The binder, a nanobody, covers a face of its target where a helix runs beside several strands. Leucines and valines give that face greasy ground, and glutamates stand around it with an arginine and a glutamine among them, so a binder here meets both oily and charged surface. The target is a bacterial KaiB domain-containing protein, possibly one domain of a longer chain. Every structure and binding effect described here is a computed estimate, and only experiments could confirm it.

Target sequence: MNEPSSTTGFEAALRDRAQQAYVLRLYVVGLTPASQRAIMRLREICEQHLAGRYQLEVIDIHLQPELAAEADIIATPTLLRLLPEPVVRIVGDLADNHRVLVGLDLRPDE
Starting binder sequence: QVQLQESGGGLVQPGGSLRLSCAASGTRVRFSSLGWYRQAPGKERELVASILTNGDTAYAESVEGRFTISRDNVKNTLYLQMNSLKPEDTAMYYCRDILHGSWGQGTQVTVSS

Predicted starting complex, target first:
């Protein structure tokens, strides 16, 4: 049973091997319409599939270029899944829900 | 390229405190996603605490309220302050750079009377 909660759900997911906690980082370039759509789409997916068991950090590389350099980000948008392991990079077209769900190891209807 | 070295482990009585340090090179702790993991004998390695680039932290329920993860961006060092230690906290503690997948060598914490 999924409990809708914030930090408490994340902590429970760390202990429950059947419900993994996710740590995600999305790199974008400025607050363009494309960046805003990518952010919105990703938040929707996370709330639909990962409610209460994810942390998402959005990084605008115009404001924090050192963060992009540290992660070897060469194109935007780029989504990193830092947890669960292994690290996954999803580069480019995040408008395709299927690509995002596959990259996050999530099932569309299951 | 990323090198991580833990220190500060040791033997401590129940209820005691320790502060673990993880000196990093080849990465900037300010710009990475970092965590502390532990592995008790016969158990799998588990995430204990993590810190994001924006400073947000998360903790395993078993250590919540007792452990505090922090970093010093000038010294390029990650810390784990461990208070109110219990025998079940006995484990090898590892620093990890989650972004680059690197592990430190570990430091032993033993909580025993």
């Amino acid at each position: 049973m999924n409990e809708p909660s914030s930090t408490t759900g994340f902590e429970a997911a760390l202990r429950d091997r059947a419900q993994q906690a996710y740590v995600l980082r999305l790199y974008v370039v400025g607050l363009t319409p494309a960046s805003q759509r990518a952010i919105m789409r990703l938040r929707e997916i996370c709330e639909q599939h990962l409610a209460g068991r994810y942390q998402l950090e959005v990084i605008d590389i115009h404001l924090q270029p050192e963060l992009a350099a540290e992660a070897d980000i060469i194109a935007t948008p780029t989504l990193l899944r830092l947890l669960p392991e292994p690290v996954v990079r999803i580069v480019g077209d995040l408008a395709d829900n299927h690509r995002v769900l596959v990259g996050l190891d999530l099932r569309p209807d299951e | 390229q990323v090198q991580l070295q833990e220190s500060g482990g040791g033997l401590v009585q129940p209820g005691g405190s320790l502060r673990l340090s993880c000196a990093a090179s080849g990465t900037r702790v300010r710009f990475s996603s970092l965590g502390w993991y532990r592995q008790a004998p016969g158990k799998e390695r588990e995430l204990v605490a993590s810190i994001l680039t924006n400073g947000d932290t998360a903790y395993a329920e078993s250590v919540e309220g007792r452990f505090t993860i922090s970093r010093d961006n000038v010294k390029n060092t990650l810390y784990l302050q461990m208070n109110s230690l219990k025998p079940e906290d006995t484990a090898m503690y590892y620093c990890r750079d989650i972004l680059h997948g690197s592990w430190g060598q570990g430091t032993q914490v033993t909580v025993s009377s």

Residues are numbered sequentially along each chain, not by an antibody scheme. In the starting model, the binder's first loop (CDR1) places Thr27 and Phe31 by the target's helix residues Glu66, Leu67 and Glu70. The second (CDR2) lies along target Gln55 and Glu57 through Leu52, Thr53 and Asn54. The third (CDR3) sets Arg96 against target Glu85, Ile98 on Leu82 and Leu83, Leu99 on Glu70, Ala71 and Leu82, and His100 on Glu70.

Q: Would you keep the T27N variant or drop it? Thr27, in the binder's CDR1, hydrogen-bonds to target Glu70.
A: Drop it; predicted binding suffers. The model gives no trustworthy placement for Asn27, so its contacts can't be read. Asn is polar and can hydrogen-bond too, so chemistry alone doesn't explain the loss. The starting design stays the incumbent.

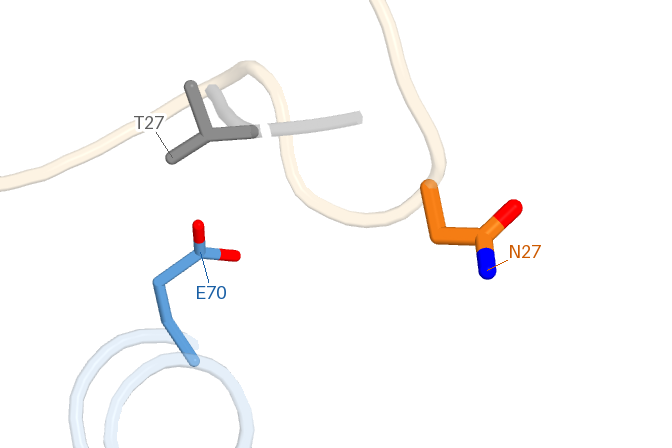
T27N, with the variant laid onto the earlier design's pose: old side chain gray, new one orange, target Glu70 blue. In every panel, a dashed line is a polar contact in that particular model; the text follows the consensus of the predictions, so the two can differ.

Q: Quick sanity check on R28D + L52I + L99G: gain, loss, or wash? In the binder, Arg28 only grazes target Glu70, Leu52 rests on Gln55, and Leu99 lies against Glu70, Ala71 and Leu82.
A: A loss, by prediction. None of the three new residues is placed reliably. Gly99 has no side chain to cover the ground Leu99 covered, and Asp28 brings negative charge towards a glutamate, so either could plausibly hurt. The three came together, so the blame can't be divided. The incumbent is unchanged.

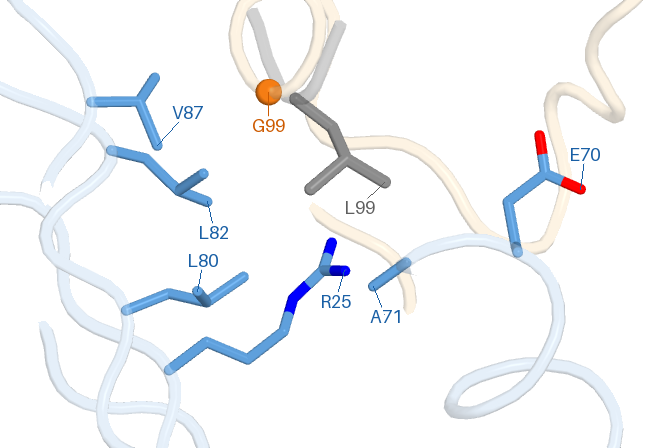
L99G, with the variant laid onto the earlier design's pose, near target Arg25, Glu70, Ala71, Leu80, Leu82 and Val87.

Q: With respect to the target, would you kindly let me know whether the T53S variant is predicted to be an improvement on the running best? Thr53, in CDR2, hydrogen-bonds to target Glu57 through both backbone and side chain, and its methyl group reaches Leu67.
A: Yes, a predicted improvement. Ser53 keeps the side-chain hydrogen bond to Glu57 but gives up the backbone one and the contact with Leu67. Elsewhere, the backbone of binder Phe31 now hydrogen-bonds to target Arg25. Perhaps the smaller serine lets the loops settle better, though the contact changes point both ways. T53S is carried forward as the new incumbent.

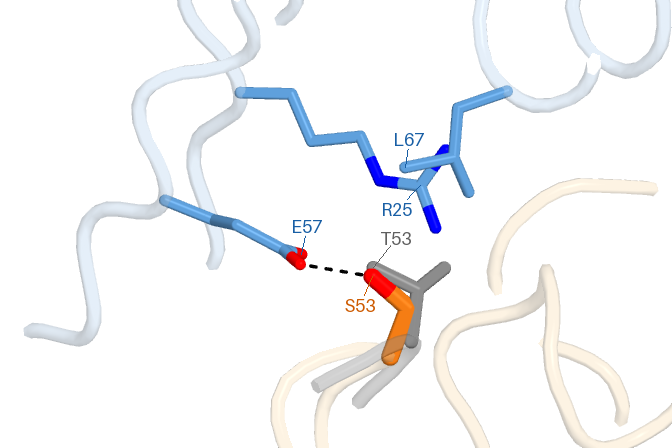
T53S, near target Arg25, Glu57 and Leu67.

Q: How does F31W look for binding? Phe31, in CDR1, lies on target Glu66 and Leu67, and its backbone hydrogen-bonds to Arg25.
A: Poor; binding is predicted to deteriorate badly. Trp31 has no dependable position in the model. Trp is aromatic and greasy like Phe but larger, so a likely reading is that the space beside the helix can't take the extra bulk. Phe31 stays.

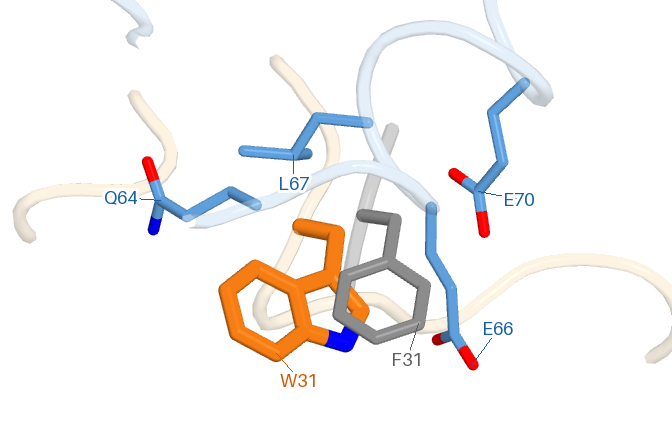
F31W, near target Gln64, Glu66, Leu67 and Glu70.

Q: What happens to affinity for the target when A58H + R96F + H100Y is introduced into the binder? Ala58, in CDR2, touches target Gln55. In CDR3, Arg96 forms a salt bridge with Glu85, and His100 sits against Glu70.
A: Affinity is predicted to fall steeply, and the model loses confidence in all three positions. Phe96 can't carry the positive charge that paired with Glu85, which is one plausible cause. With three substitutions at once, it remains only a suspect. The incumbent holds.

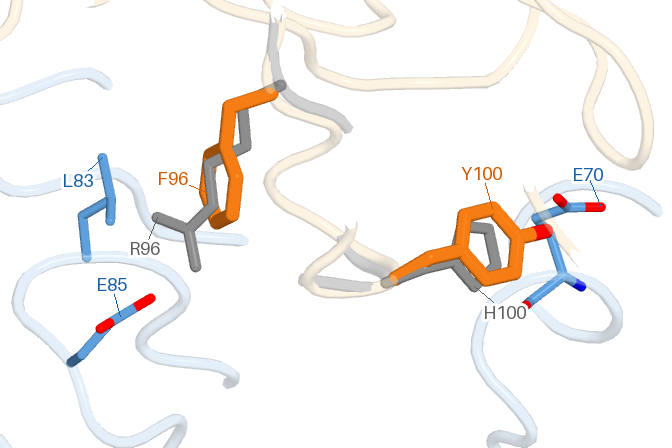
R96F and H100Y, with the variant laid onto the earlier design's pose, near target Glu70, Leu83 and Glu85.

Q: Would you keep the H100K variant or drop it? His100, at the end of CDR3, sits against target Glu70.
A: Drop it; the forecast is weaker binding. Lys100 can't be placed with any certainty. A positive charge near a glutamate sounds attractive, so charge alone evidently doesn't decide this position. Lysine's long, flexible chain may be a poor stand-in for the compact histidine ring. His100 stays in the incumbent.

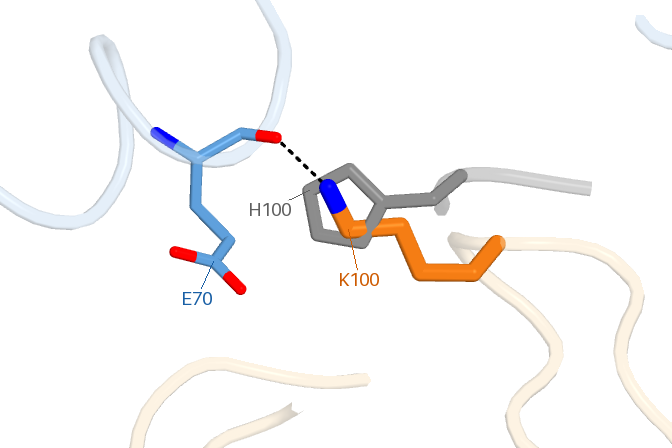
H100K, near target Glu70.

Q: Quick sanity check on F31L + L52I + S53G: gain, loss, or wash? Phe31 lies on target Glu66 and Leu67, with its backbone bonded to Arg25. Leu52 covers Gln55 and Glu57, and Ser53 hydrogen-bonds to Glu57.
A: A wash, by prediction. Leu31 keeps Phe31's contacts and adds Glu70, while Ile52 holds the same two neighbours as Leu52. Gly53 has no side chain to offer, so its backbone bonds to Glu57 instead. Binder Arg28 and Arg30 both gain salt bridges with target Glu66, and the Asp56 backbone reaches Gln55, yet the total doesn't move. Gains and losses may cancel; the contacts don't settle it. The incumbent is kept.

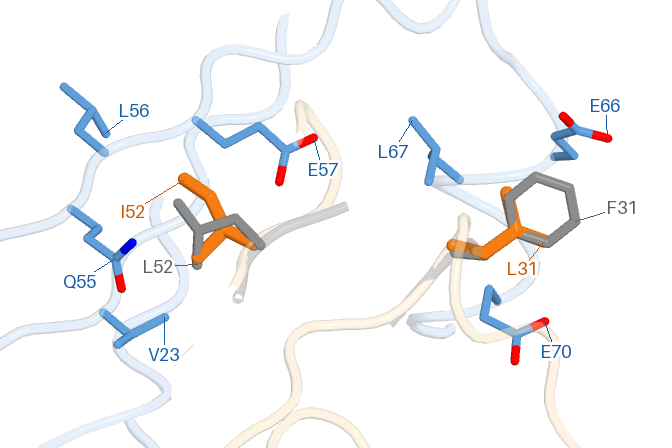
F31L and L52I, near target Val23, Gln55, Leu56, Glu57, Glu66, Leu67 and Glu70.

Q: With respect to the target, would you kindly let me know whether the S32N variant is predicted to be an improvement on the running best? Ser32, in CDR1, has only a faint contact with target Arg25.
A: No, roughly equal. Asn32 is modelled brushing Arg25 and Glu70, both lightly. One small polar residue replaces another at the edge of the contact, so little change is unsurprising. Ser32 remains.

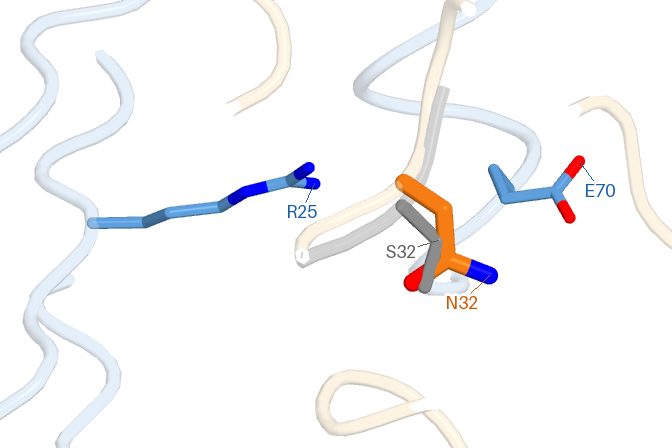
S32N, near target Arg25 and Glu70.

Q: How does F31K look for binding? The incumbent's Phe31 still lies on target Glu66 and Leu67, with its backbone bonded to Arg25.
A: Poor; binding is expected to weaken. No reliable pose emerges for Lys31. Its positive charge could suit Glu66, but it gives up the greasy ring that covered Leu67, and that loss may matter more. Phe31 survives again.

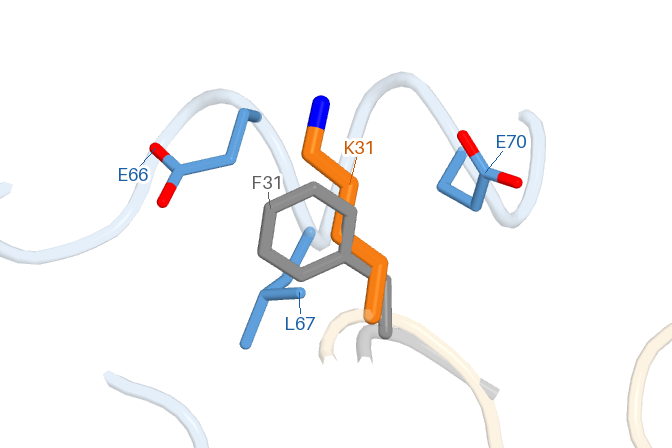
F31K, near target Glu66, Leu67 and Glu70.

Q: What happens to affinity for the target when F31Q + D56H + T57S is introduced into the binder? Phe31 has the contacts just described, while Asp56 and Thr57, in CDR2, each come only lightly near target Gln55.
A: Affinity is predicted to drop sharply, with none of the new residues confidently positioned. Gln31 swaps a greasy side chain for a polar one beside Leu67, a reasonable suspect given how much more Phe31 touched than the other two. Still, the variant doesn't separate the three. The incumbent stands.

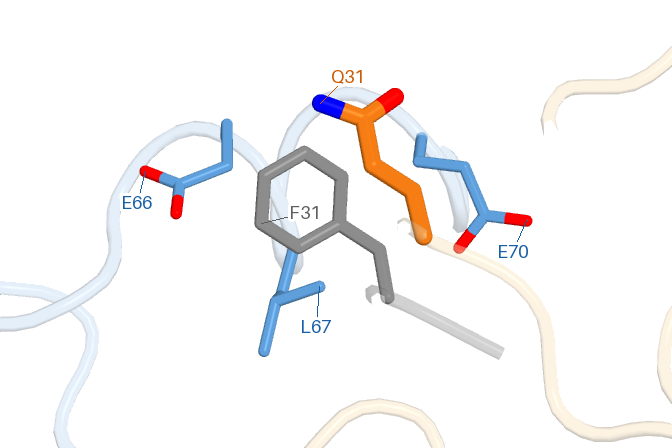
F31Q, near target Glu66, Leu67 and Glu70.

Q: Would you keep the L52E variant or drop it? Leu52, in CDR2, covers target Gln55 and Glu57.
A: Drop it; binding is predicted to suffer heavily. The model can't settle where Glu52 goes. This is a single substitution, so the effect belongs to it: a negative charge arrives where a greasy side chain lay, right beside target Glu57, and like charges repel. Leu52 is retained.

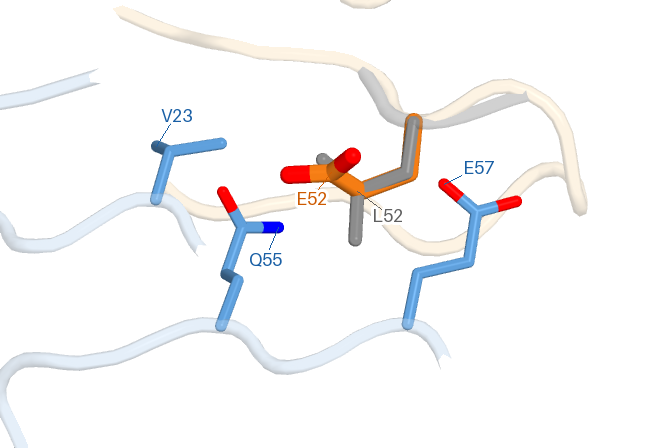
L52E, with the variant laid onto the earlier design's pose, near target Val23, Gln55 and Glu57.

Q: Quick sanity check on S50H: gain, loss, or wash? Ser50, at the start of CDR2, hydrogen-bonds to target Gln55.
A: A gain, by prediction. His50 keeps the hydrogen bond to Gln55 and also covers target Val23, which serine was too small to do. Around it, the backbones of binder Ser32 and Ser53 bond to Arg25 and Glu57, and Tyr37 bonds to Glu85, while Ala58 loses its hold on Gln55. The larger ring, still able to hydrogen-bond, probably accounts for much of this. S50H joins T53S in the new incumbent.

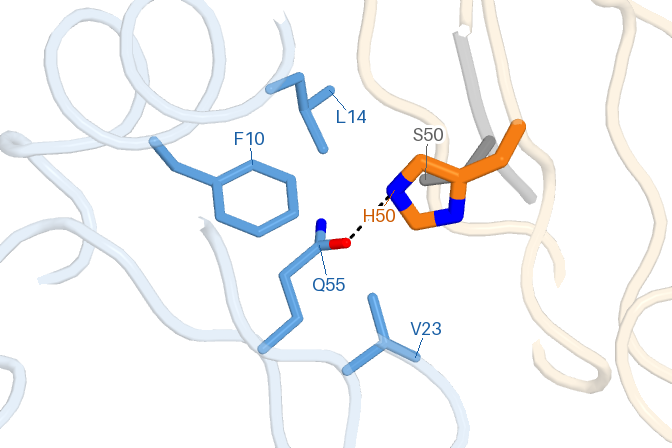
S50H, near target Phe10, Leu14, Val23 and Gln55.

Q: With respect to the target, would you kindly let me know whether the A58K variant is predicted to be an improvement on the running best? Ala58, in CDR2, now hardly reaches target Gln55.
A: Yes, a predicted improvement. Lys58 lies against Gln55, where the short alanine fell away. Its longer chain offers more surface to a polar neighbour, which is the likely benefit. A58K is carried forward.

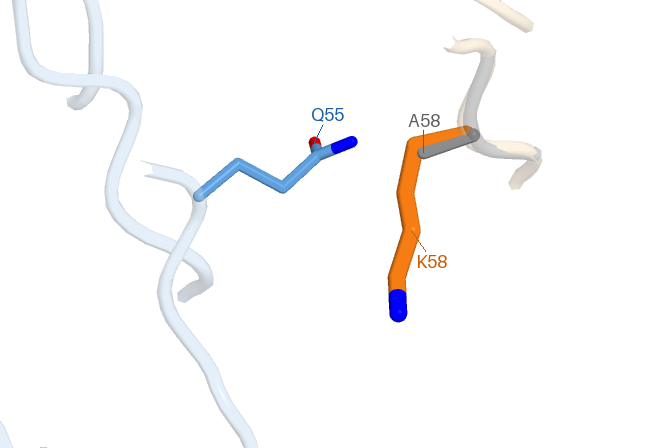
A58K, with the old binder laid onto the new pose, near target Gln55.

Q: How does L52I + N54L + L99I look for binding? Leu52 covers target Val23, Gln55 and Glu57, the backbone of Asn54 bonds to Glu57, and Leu99 lies on Glu70, Ala71 and Leu82.
A: Poor; binding is predicted to deteriorate markedly. All three new residues lack a trustworthy placement. Ile is as greasy as Leu but branched differently, and Leu54 puts an oily group beside a glutamate. Any of these might contribute, and the variant doesn't say which. The incumbent is unchanged.

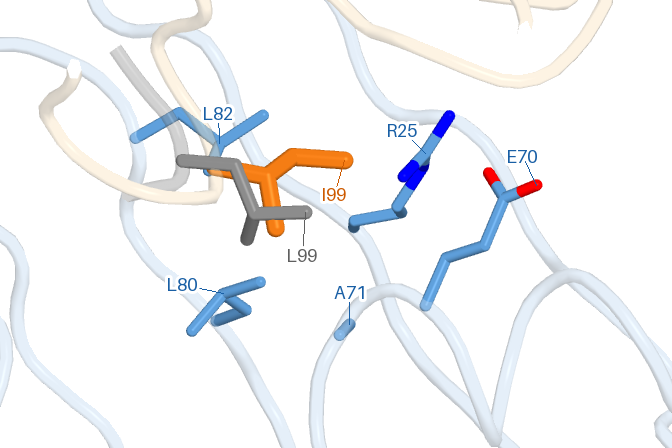
L99I, near target Arg25, Glu70, Ala71, Leu80 and Leu82.

Q: What happens to affinity for the target when F31L + S32T + I98F is introduced into the binder? Phe31 lies on target Glu66, Leu67 and Glu70, the backbone of Ser32 bonds to Arg25, and Ile98, in CDR3, covers Leu82 and Leu83.
A: Affinity is predicted to rise. Leu31 holds all three of Phe31's neighbours, and its backbone bonds to Arg25. Thr32 only skims Arg25, and Phe98 keeps Leu83 but leaves Leu82. Binder Arg30 gains a salt bridge with Glu66, Ser53 a hydrogen bond to Arg25, and Arg96 closer contact with Glu85. Against that, Arg28 and Tyr37 lose hydrogen bonds, and His50 loses touch with Leu83. The new charge pairing may help, but no single substitution earns the credit. All three are carried forward.

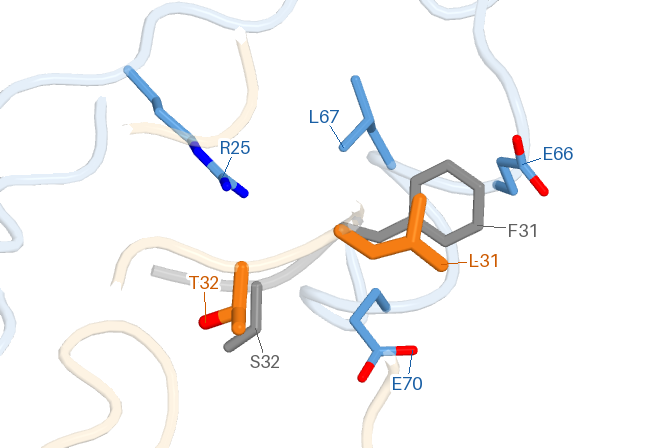
F31L and S32T, near target Arg25, Glu66, Leu67 and Glu70.

Q: Would you keep the L31H + T32I + L99M variant or drop it? Leu31 lies on target Glu66, Leu67 and Glu70 with its backbone on Arg25, Thr32 skims Arg25, and Leu99 covers Glu70, Ala71 and Leu82.
A: Drop it; a large loss is predicted. His31 keeps every contact Leu31 had, Ile32 now leans on Glu70, and Met99 trades Glu70 for Arg25. Binder Arg30 loses its salt bridge with Glu66, which may be part of the cost, but these modest shifts don't fully explain so large a fall. The incumbent remains.

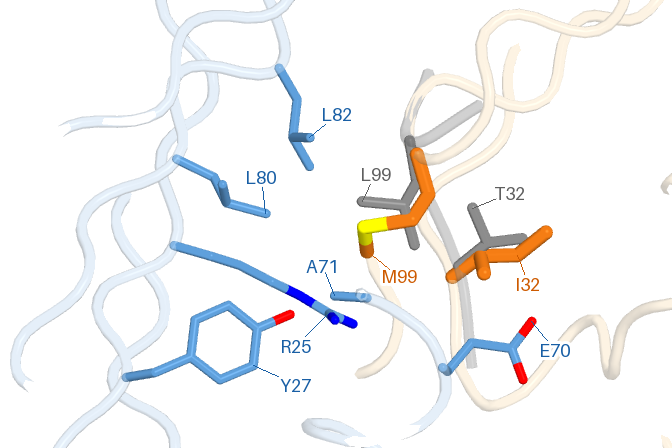
T32I and L99M, near target Arg25, Tyr27, Glu70, Ala71, Leu80 and Leu82.

Q: Quick sanity check on S53N: gain, loss, or wash? Ser53 hydrogen-bonds to target Arg25 and Glu57 through its side chain, and to Glu57 through its backbone as well.
A: A loss, by prediction. Asn53 keeps only the backbone bond and leans on Leu67 instead. The Thr32 backbone and His100 pick up hydrogen bonds to Arg25 and Glu70, but Leu31's backbone lets go of Arg25, Leu52 leaves Val23, and Asn54 leaves Glu57. The bulkier side chain probably disturbs a snug fit. Ser53 stays.

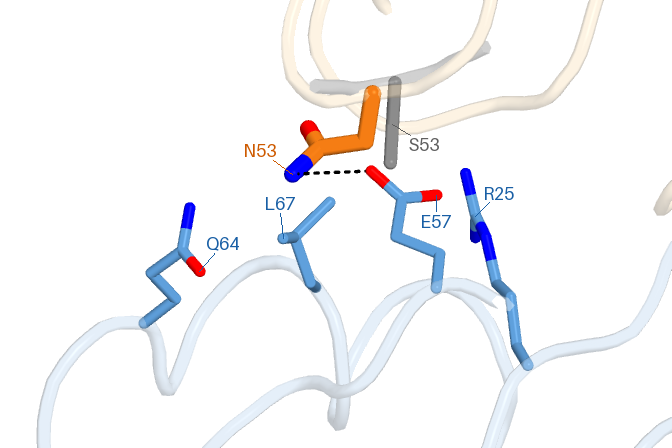
S53N, near target Arg25, Glu57, Gln64 and Leu67.

The best design overall is therefore the one carrying F31L, S32T, S50H, T53S, A58K and I98F, predicted to bind far better than the start.

Final binder sequence: QVQLQESGGGLVQPGGSLRLSCAASGTRVRLTSLGWYRQAPGKERELVAHILSNGDTKYAESVEGRFTISRDNVKNTLYLQMNSLKPEDTAMYYCRDFLHGSWGQGTQVTVSS

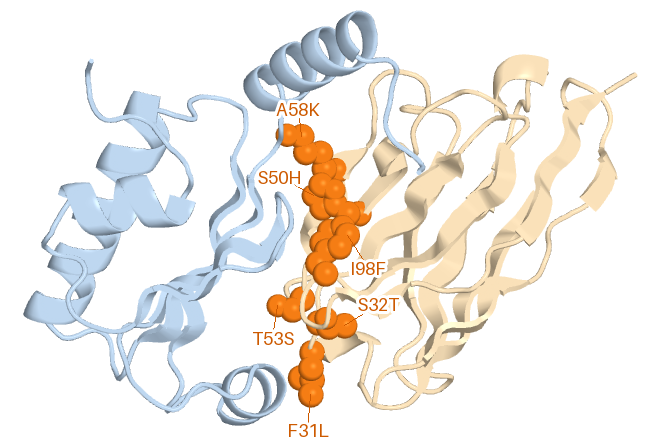
The whole final complex, target pale blue and binder pale orange, with the side chains that differ from the start as orange spheres.

Q: What, then, does this target want from a binder?
A: The predictions favor a greasy side chain of moderate size at binder position 31, against the helix at Glu66, Leu67 and Glu70: Phe and Leu serve, while Trp and Lys each fail alone. Position 52 wants a greasy residue too, and a negative charge there, beside Glu57, is the thing to avoid. Position 53 favors small serine over Thr or Asn. Position 50 rewards a ring that can hydrogen-bond to Gln55 while covering Val23, and position 58 a long side chain like lysine's along Gln55. In CDR3, keeping His100 is favored over Lys. Leu99 looks worth keeping, as does Arg96 for its pairing with Glu85, though their replacements were only tried in company. Phe98 arrived in a better design, but its own share is unknown. Thr27 is best left alone, and position 32 tolerates Ser or Asn equally.